The starting design was a 73-residue minibinder that lay with its first two helices against a mostly helical patch of its target, a DinB family protein.

Target sequence: MSRCAHICLMADYNQWMNAKVYAAAASLPPEELQREQGAFFGSLLGTLNHVMVGDTLWLQRYAKHPAGFPLLDPIRAITPPASLTHPLFAAEDFAAMHAHRQWLDQLIIDWAAAITEADLDHLLDYRNSKGPNRRAFFSLLMHFFNHQTHHRGQASTLLSQAGVDLGDTDLLFRIPNHIEH

Starting design: MKLSELVSESIRKAAEKRAPSYRYGYKFAGFDLSNPDDLKKLKKSFYAFLKKYFRKEGLTKEQAEALVDEVFR

Modelled complex:
Amino acid sequence: MSRCAHICLMADYNQWMNAKVYAAAASLPPEELQREQGAFFGSLLGTLNHVMVGDTLWLQRYAKHPAGFPLLDPIRAITPPASLTHPLFAAEDFAAMHAHRQWLDQLIIDWAAAITEADLDHLLDYRNSKGPNRRAFFSLLMHFFNHQTHHRGQASTLLSQAGVDLGDTDLLFRIPNHIEH
Amino acid sequence: MKLSELVSESIRKAAEKRAPSYRYGYKFAGFDLSNPDDLKKLKKSFYAFLKKYFRKEGLTKEQAEALVDEVFR
């Protein structure tokens, strides 16, 4: 499997899982979304906002890649989130948050399909709270999708505790099976 | 016949599919798309998308400009 095919698989898995998590979260009343459950980001809503903020910040960093990535121009136009802990969406705005997640996941899929093997060799410059960084673009994409999966694991636990069953969550279900029946 | 109508069906469908996504993203970013200057920024970006992804498929500058003007009319 090529590095490009790997990234496309992870973008597909990301959309598939977010669709499940957000549909499940949409079944809960707003007070349940924001209820303090002791999670790393407090609540289900806090966890989902952190993933959204993280995705936005990383995509804005990726938008500075020399390839230019015109598909990321709408992301480049967004005012950068003020912090990793400030929510982009309140509980009463969850329908808007859900629609934004769907938009973002489709953008990520379309963008992932446009990334070339040569693009992945680039060392990407970016800044965080500790100053300048320079890391391989491919490795940063691995971080990007792993960060989402990690925090979706936290979200799925909170959903299970709220009585919502997500069903199948394994990456395995998105990997092509070459046995045709 | 409009110049945008001379564009292949696959390129036209890709533009029509992506145009709502660009509108959503720019509105979320705070642009007022009824303002001609803000709309011009979106159109310039969308033109760059079309040229990057459809250059090898024979999309001319004039065809791309016409298609951008049509999908964001």

On binder helix 1, R18 formed a salt bridge with target D110, while S21 and Y24 hydrogen-bonded to target W103 and H100, respectively. Binder Y22, Y26, F28 and A29 covered a largely nonpolar surface that included target P74, A77, I78 and F89. Helix 2 sat mainly over target P70, L71 and D73.

All structures and effects on binding described here were computed rather than measured, and may be mistaken. Each variant was compared with its parent, the best design up to that point.

The mutation F28N, in binder helix 1, made the modelled interface deteriorate sharply. The phenylalanine ring had rested against target I78, F89 and H100, whereas the smaller, polar asparagine only grazed I78 and H100. The binder also shifted, rearranging its contacts around target P70. Losing a broad nonpolar contact probably loosened the whole fit.

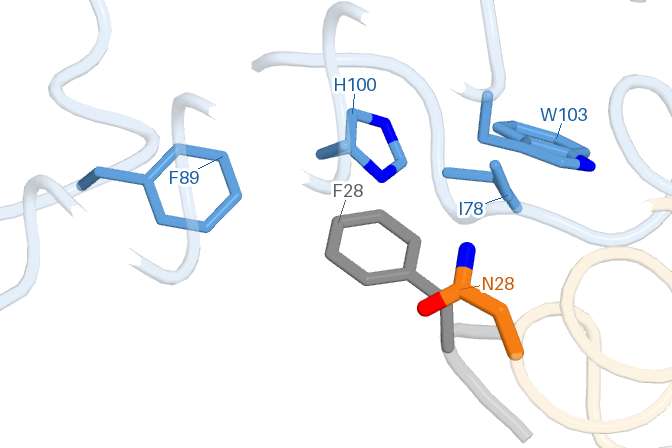
F28N beside target I78, F89, H100 and W103, with the old side chain in gray, the new one in orange and target residues in blue. Throughout, dashed lines are the polar contacts of just the one model drawn; the discussion ignores those that don't recur across predictions.

With Y26E, on the same helix, the modelled interface also deteriorated severely. The tyrosine had lain against target P74, and with glutamate the binder could not be placed reliably. A charged carboxylate is a poor substitute for an aromatic face beside proline, which may explain the loss.

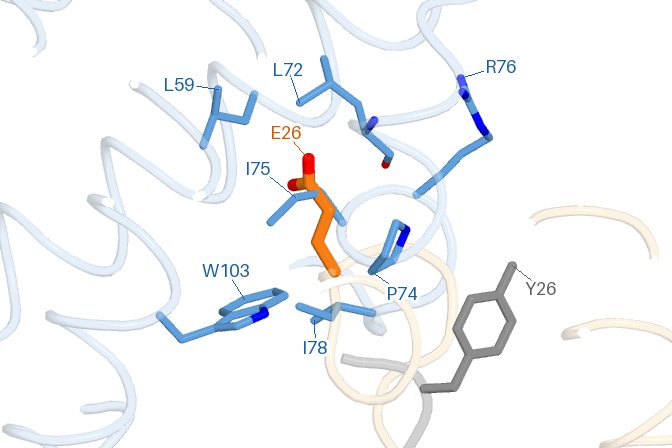
Y26E overlaid on the parent's pose, near target P74, I75, R76 and I78.

Y22L led to a deterioration of the modelled interface. This helix 1 tyrosine had hydrogen-bonded to the backbone of target P70 and leaned on P74, while leucine made only glancing contact with target L71. The pose moved, and binder A29 slid from target A77 and I78 to P74. Leucine, although hydrophobic, apparently lacked the reach or flat shape of the ring.

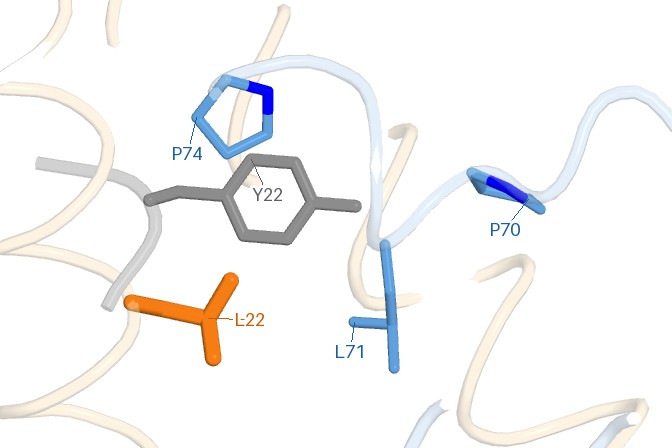
Y22L with target P70, L71 and P74.

F31L, in the binder loop after helix 1, left the modelled interface about as good as before. Phenylalanine had touched target A77, and leucine found no consistent partner, while a salt bridge appeared between binder K17 and target D110. The loop contact was perhaps minor, or its loss was offset. The parent was kept.

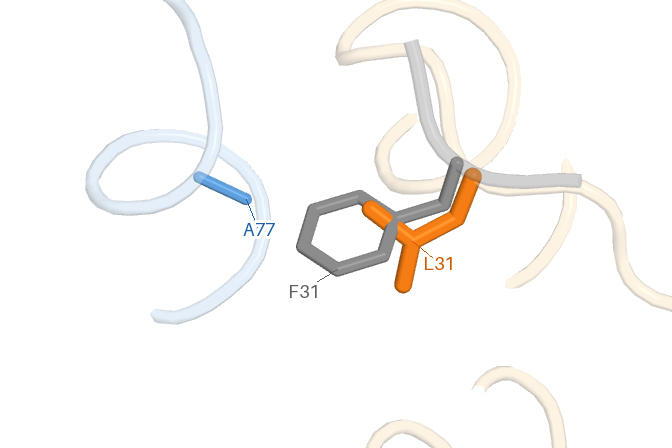
F31L next to target A77.

The modelled interface improved with Y22F. Removing the hydroxyl gave up the hydrogen bond to the backbone of target P70, but the ring stayed on target P74 and now also met L71. Binder K52 gained a hydrogen bond to the backbone of target G68. Together with the leucine result, this suggested that the nonpolar site suited an aromatic ring and had little use for the hydroxyl. This variant became the parent.

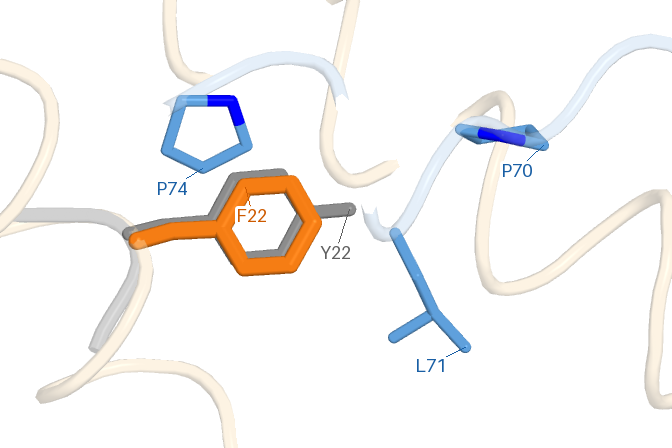
Y22F among target P70, L71 and P74.

On that parent, Y26N caused a large deterioration in the modelled interface. The tyrosine had been covering target P74 and A77, and the asparagine variant had no dependable docked position. Since asparagine is neutral, charge alone was unlikely to explain the earlier glutamate result; loss of the ring was common to both.

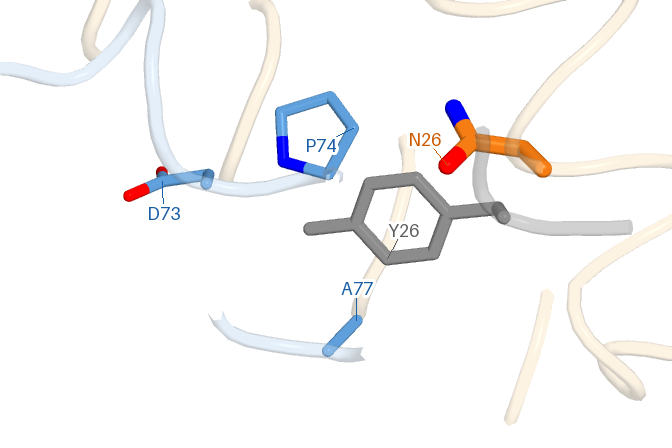
Y26N superimposed on the parent's pose, with target D73, P74 and A77.

S45R, in binder helix 2, made little difference to the modelled interface. Serine's hydrogen bond to target D73 became a salt bridge, and binder K17 paired with target D110. Packing was reshuffled, however, with binder Y26 leaving target P74 and binder A48 leaving target P70. Gains and losses may have cancelled, and exposed salt bridges often add little because water competes for both charges. The mutation was not carried forward.

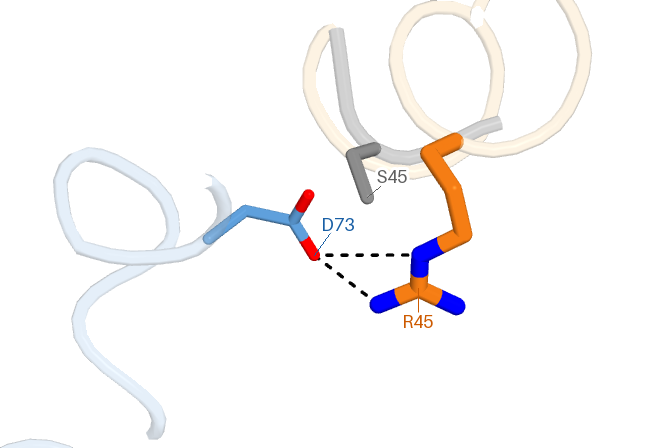
S45R and target D73.

After Y24H in helix 1, the modelled interface deteriorated markedly. Like tyrosine, histidine hydrogen-bonded to target H100 and lay against both H100 and W103. The only contact lost was the hydrogen bond from binder K52 to the backbone of target G68, so the contacts did not readily explain a change this large.

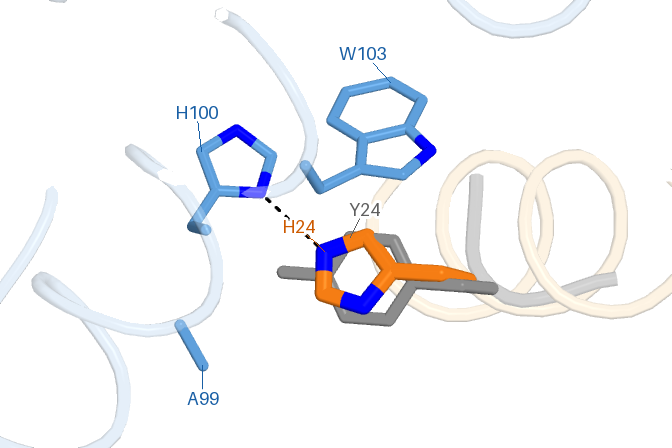
Y24H alongside target A99, H100 and W103.

G25A improved the modelled interface. Glycine at this helix 1 position had scarcely reached target P74 and W103, and alanine's methyl group settled against both. Neighbouring contacts adjusted: binder R18 gained target L71, binder F49 gained target P70, and binder F22 moved from target L71 to D73, while binder Y26 and A29 let go of target P74 and I78, respectively. The methyl probably filled a small gap, and alanine also favors a helix more than glycine does. The mutation joined Y22F in the parent.

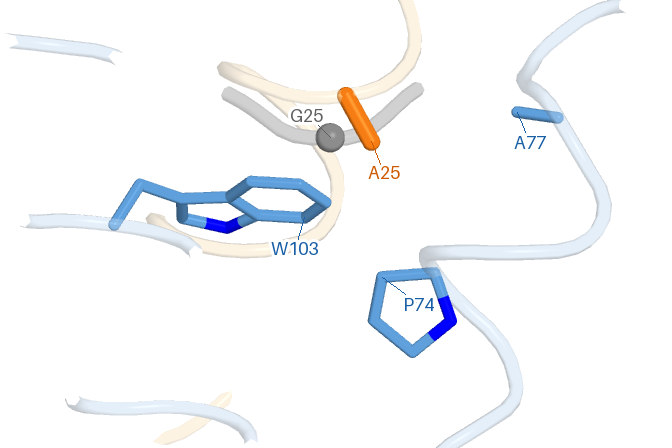
G25A with target P74, A77 and W103.

A steep deterioration of the modelled interface followed F49W in helix 2. Phenylalanine had sat on target P70 and L71, but no trustworthy pose emerged with tryptophan. The larger double ring may not have fitted the space between this helix and the target.

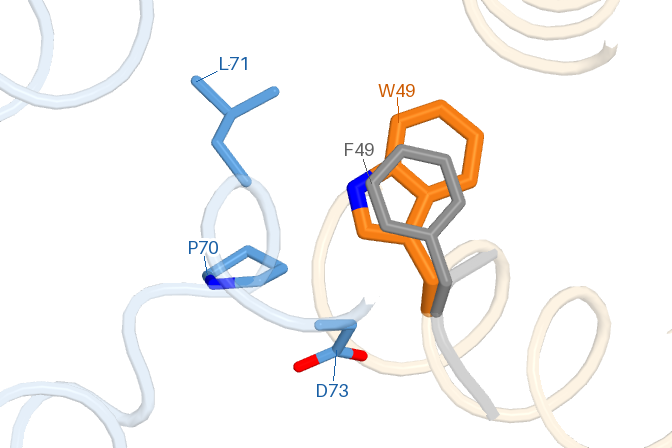
F49W placed on the parent's pose, beside target P70, L71 and D73.

With Y24S, the modelled interface deteriorated greatly. The tyrosine had combined a hydrogen bond to target H100 with packing against H100 and W103, and with serine the binder's placement became uncertain. Serine also carries a hydroxyl, but it was presumably too short to reach the same partner and offered no ring to cover these aromatic residues.

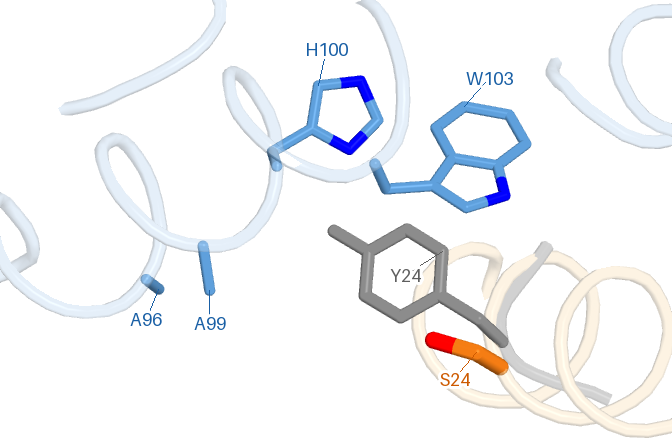
Y24S overlaid on the parent's pose, with target A96, A99, H100 and W103.

Y26Q likewise made the modelled interface deteriorate severely. In this parent the tyrosine's only target partner was A77, yet glutamine left the binder without a well-defined pose. That small contact hardly accounted for the effect, so the ring may also have supported the binder's own fold.

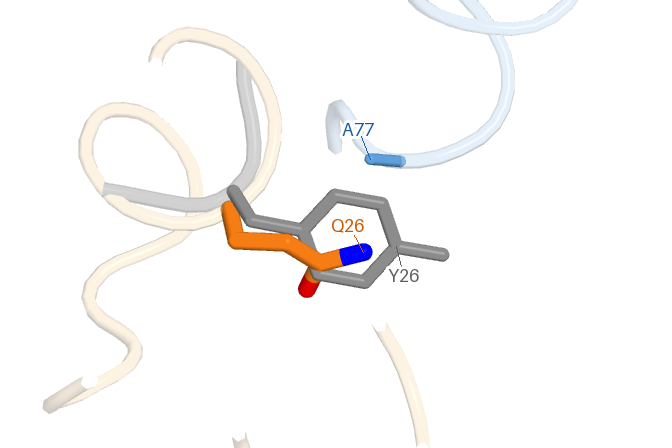
Y26Q superimposed on the parent's pose, next to target A77.

The Y24Q variant showed a large deterioration in the modelled interface. Tyrosine's contacts with target H100 and W103 gave way to a complex that could not be modelled with confidence. Glutamine is longer than serine and can form hydrogen bonds, so the result suggested that a flexible polar chain could not stand in for a ring here.

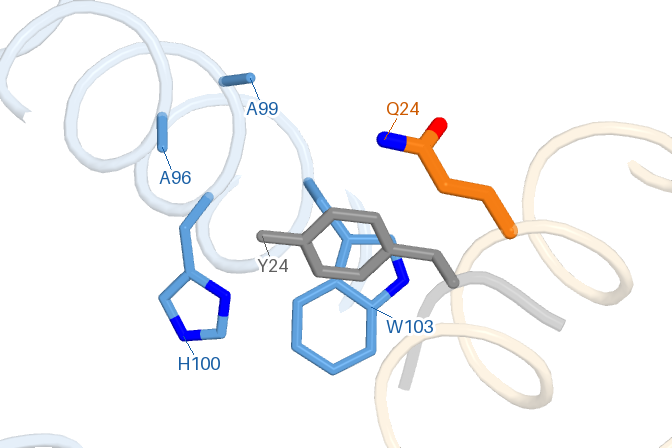
Y24Q near target A96, A99, H100 and W103.

The modelled interface deteriorated substantially with F28L. Leucine held on to target I78 but lost F89 and H100, both of which phenylalanine had reached. As this mutation preserved hydrophobic character, the site seemed to need the size and shape of an aromatic ring, a reading that also fitted the asparagine result.

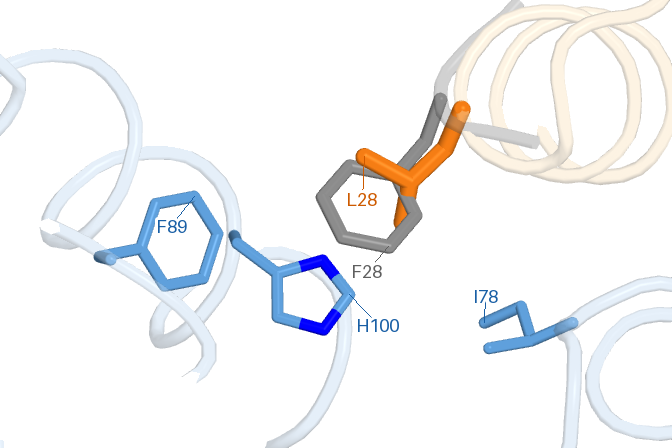
F28L with target I78, F89 and H100.

F28Y left the modelled interface essentially unchanged. Tyrosine spanned target I78, F89 and H100 just as phenylalanine had, supporting the idea that the ring was what mattered. The added hydroxyl was tolerated without evident benefit, and the parent retained phenylalanine.

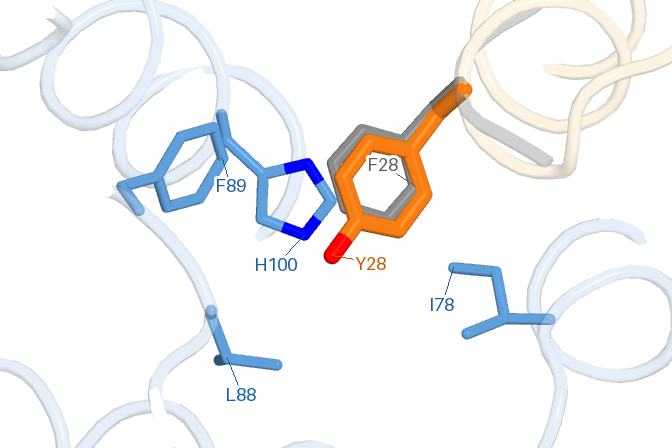
F28Y among target I78, L88, F89 and H100.

Y24H was tried again, now on the parent carrying G25A, and this time the modelled interface held steady. Histidine once more kept the hydrogen bond to target H100 and the packing against H100 and W103. The neighbouring binder A25, which also touched target W103, may have made a smaller ring easier to tolerate, although variability in the predictions could not be excluded. Tyrosine stayed in the parent.

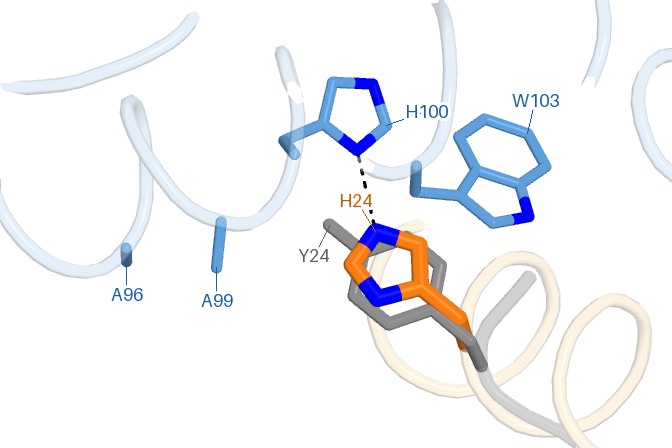
Y24H beside target A96, A99, H100 and W103.

R18N, in helix 1, had no appreciable effect on the modelled interface. Arginine had formed a salt bridge with target D110 and rested on L71, whereas asparagine merely brushed L71. The charge pair therefore appeared to contribute little to predicted binding, much like the one added by S45R. The parent remained as it was.

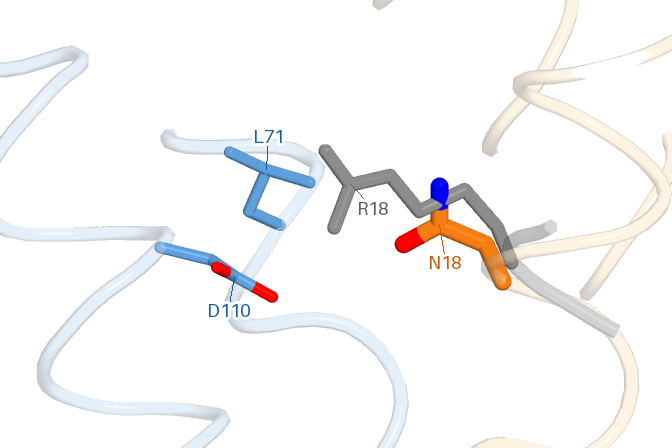
R18N with target L71 and D110.

F49Y brought a sharp deterioration in the modelled interface. The ring kept target L71 but lost P70, and binder K52 exchanged its salt bridge with target D73 for a hydrogen bond to the backbone of target A67. Binder R18 and F22 also lost packing, although binder A29 and Y53 gained some. Taken with the tryptophan result, this suggested a close-fitting nonpolar site with little tolerance for extra bulk or a polar group.

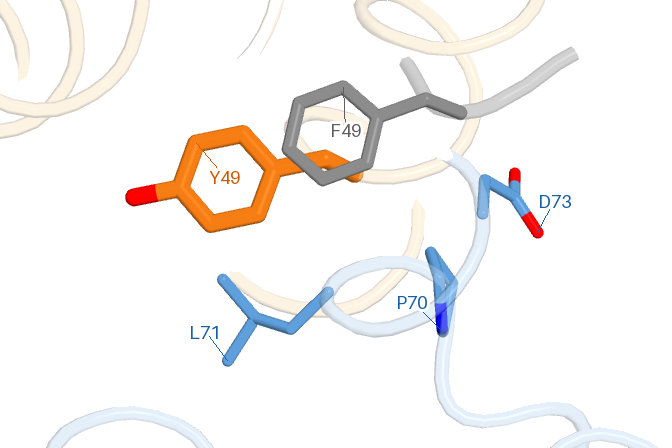
F49Y alongside target P70, L71 and D73.

The best design overall carried Y22F and G25A. Its modelled interface was greatly improved over that of the starting design and was predicted with confidence.

Final design: MKLSELVSESIRKAAEKRAPSFRYAYKFAGFDLSNPDDLKKLKKSFYAFLKKYFRKEGLTKEQAEALVDEVFR

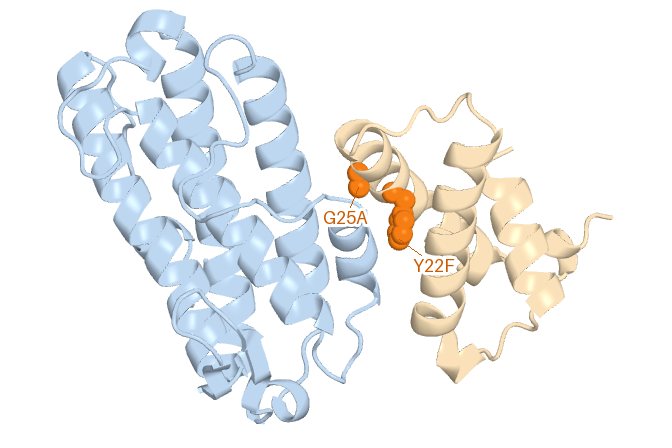
The whole final complex, with the target in pale blue, the binder in pale orange and the side chains that differ from the start as orange spheres.

For this target, the predictions favored a helix 1 face rich in aromatic rings, with a small nonpolar residue among them. Binder position 22 did best with phenylalanine against target P74, and position 25 did better with alanine than glycine against target P74 and W103. Binder position 28 called for phenylalanine or tyrosine to span target I78, F89 and H100. At binder position 24, a ring able to hydrogen-bond to target H100 and cover W103 was preferred, with tyrosine the safer choice because histidine matched it only alongside A25. Tyrosine was also favored at binder position 26, although only polar, non-aromatic replacements were tried. On helix 2, position 49 suited phenylalanine over target P70 and L71.

The changes to avoid, by these predictions, were replacing the rings at binder positions 24, 26 or 28 with non-aromatic polar side chains, using leucine at 22 or 28, and enlarging F49 to tyrosine or tryptophan. Binder positions 18, 31 and 45 each tolerated the mutation tried. Predicted binding seemed to depend much more on closely fitted rings and nonpolar packing than on the salt bridges that binder positions 18 and 45 could offer to target D110 and D73.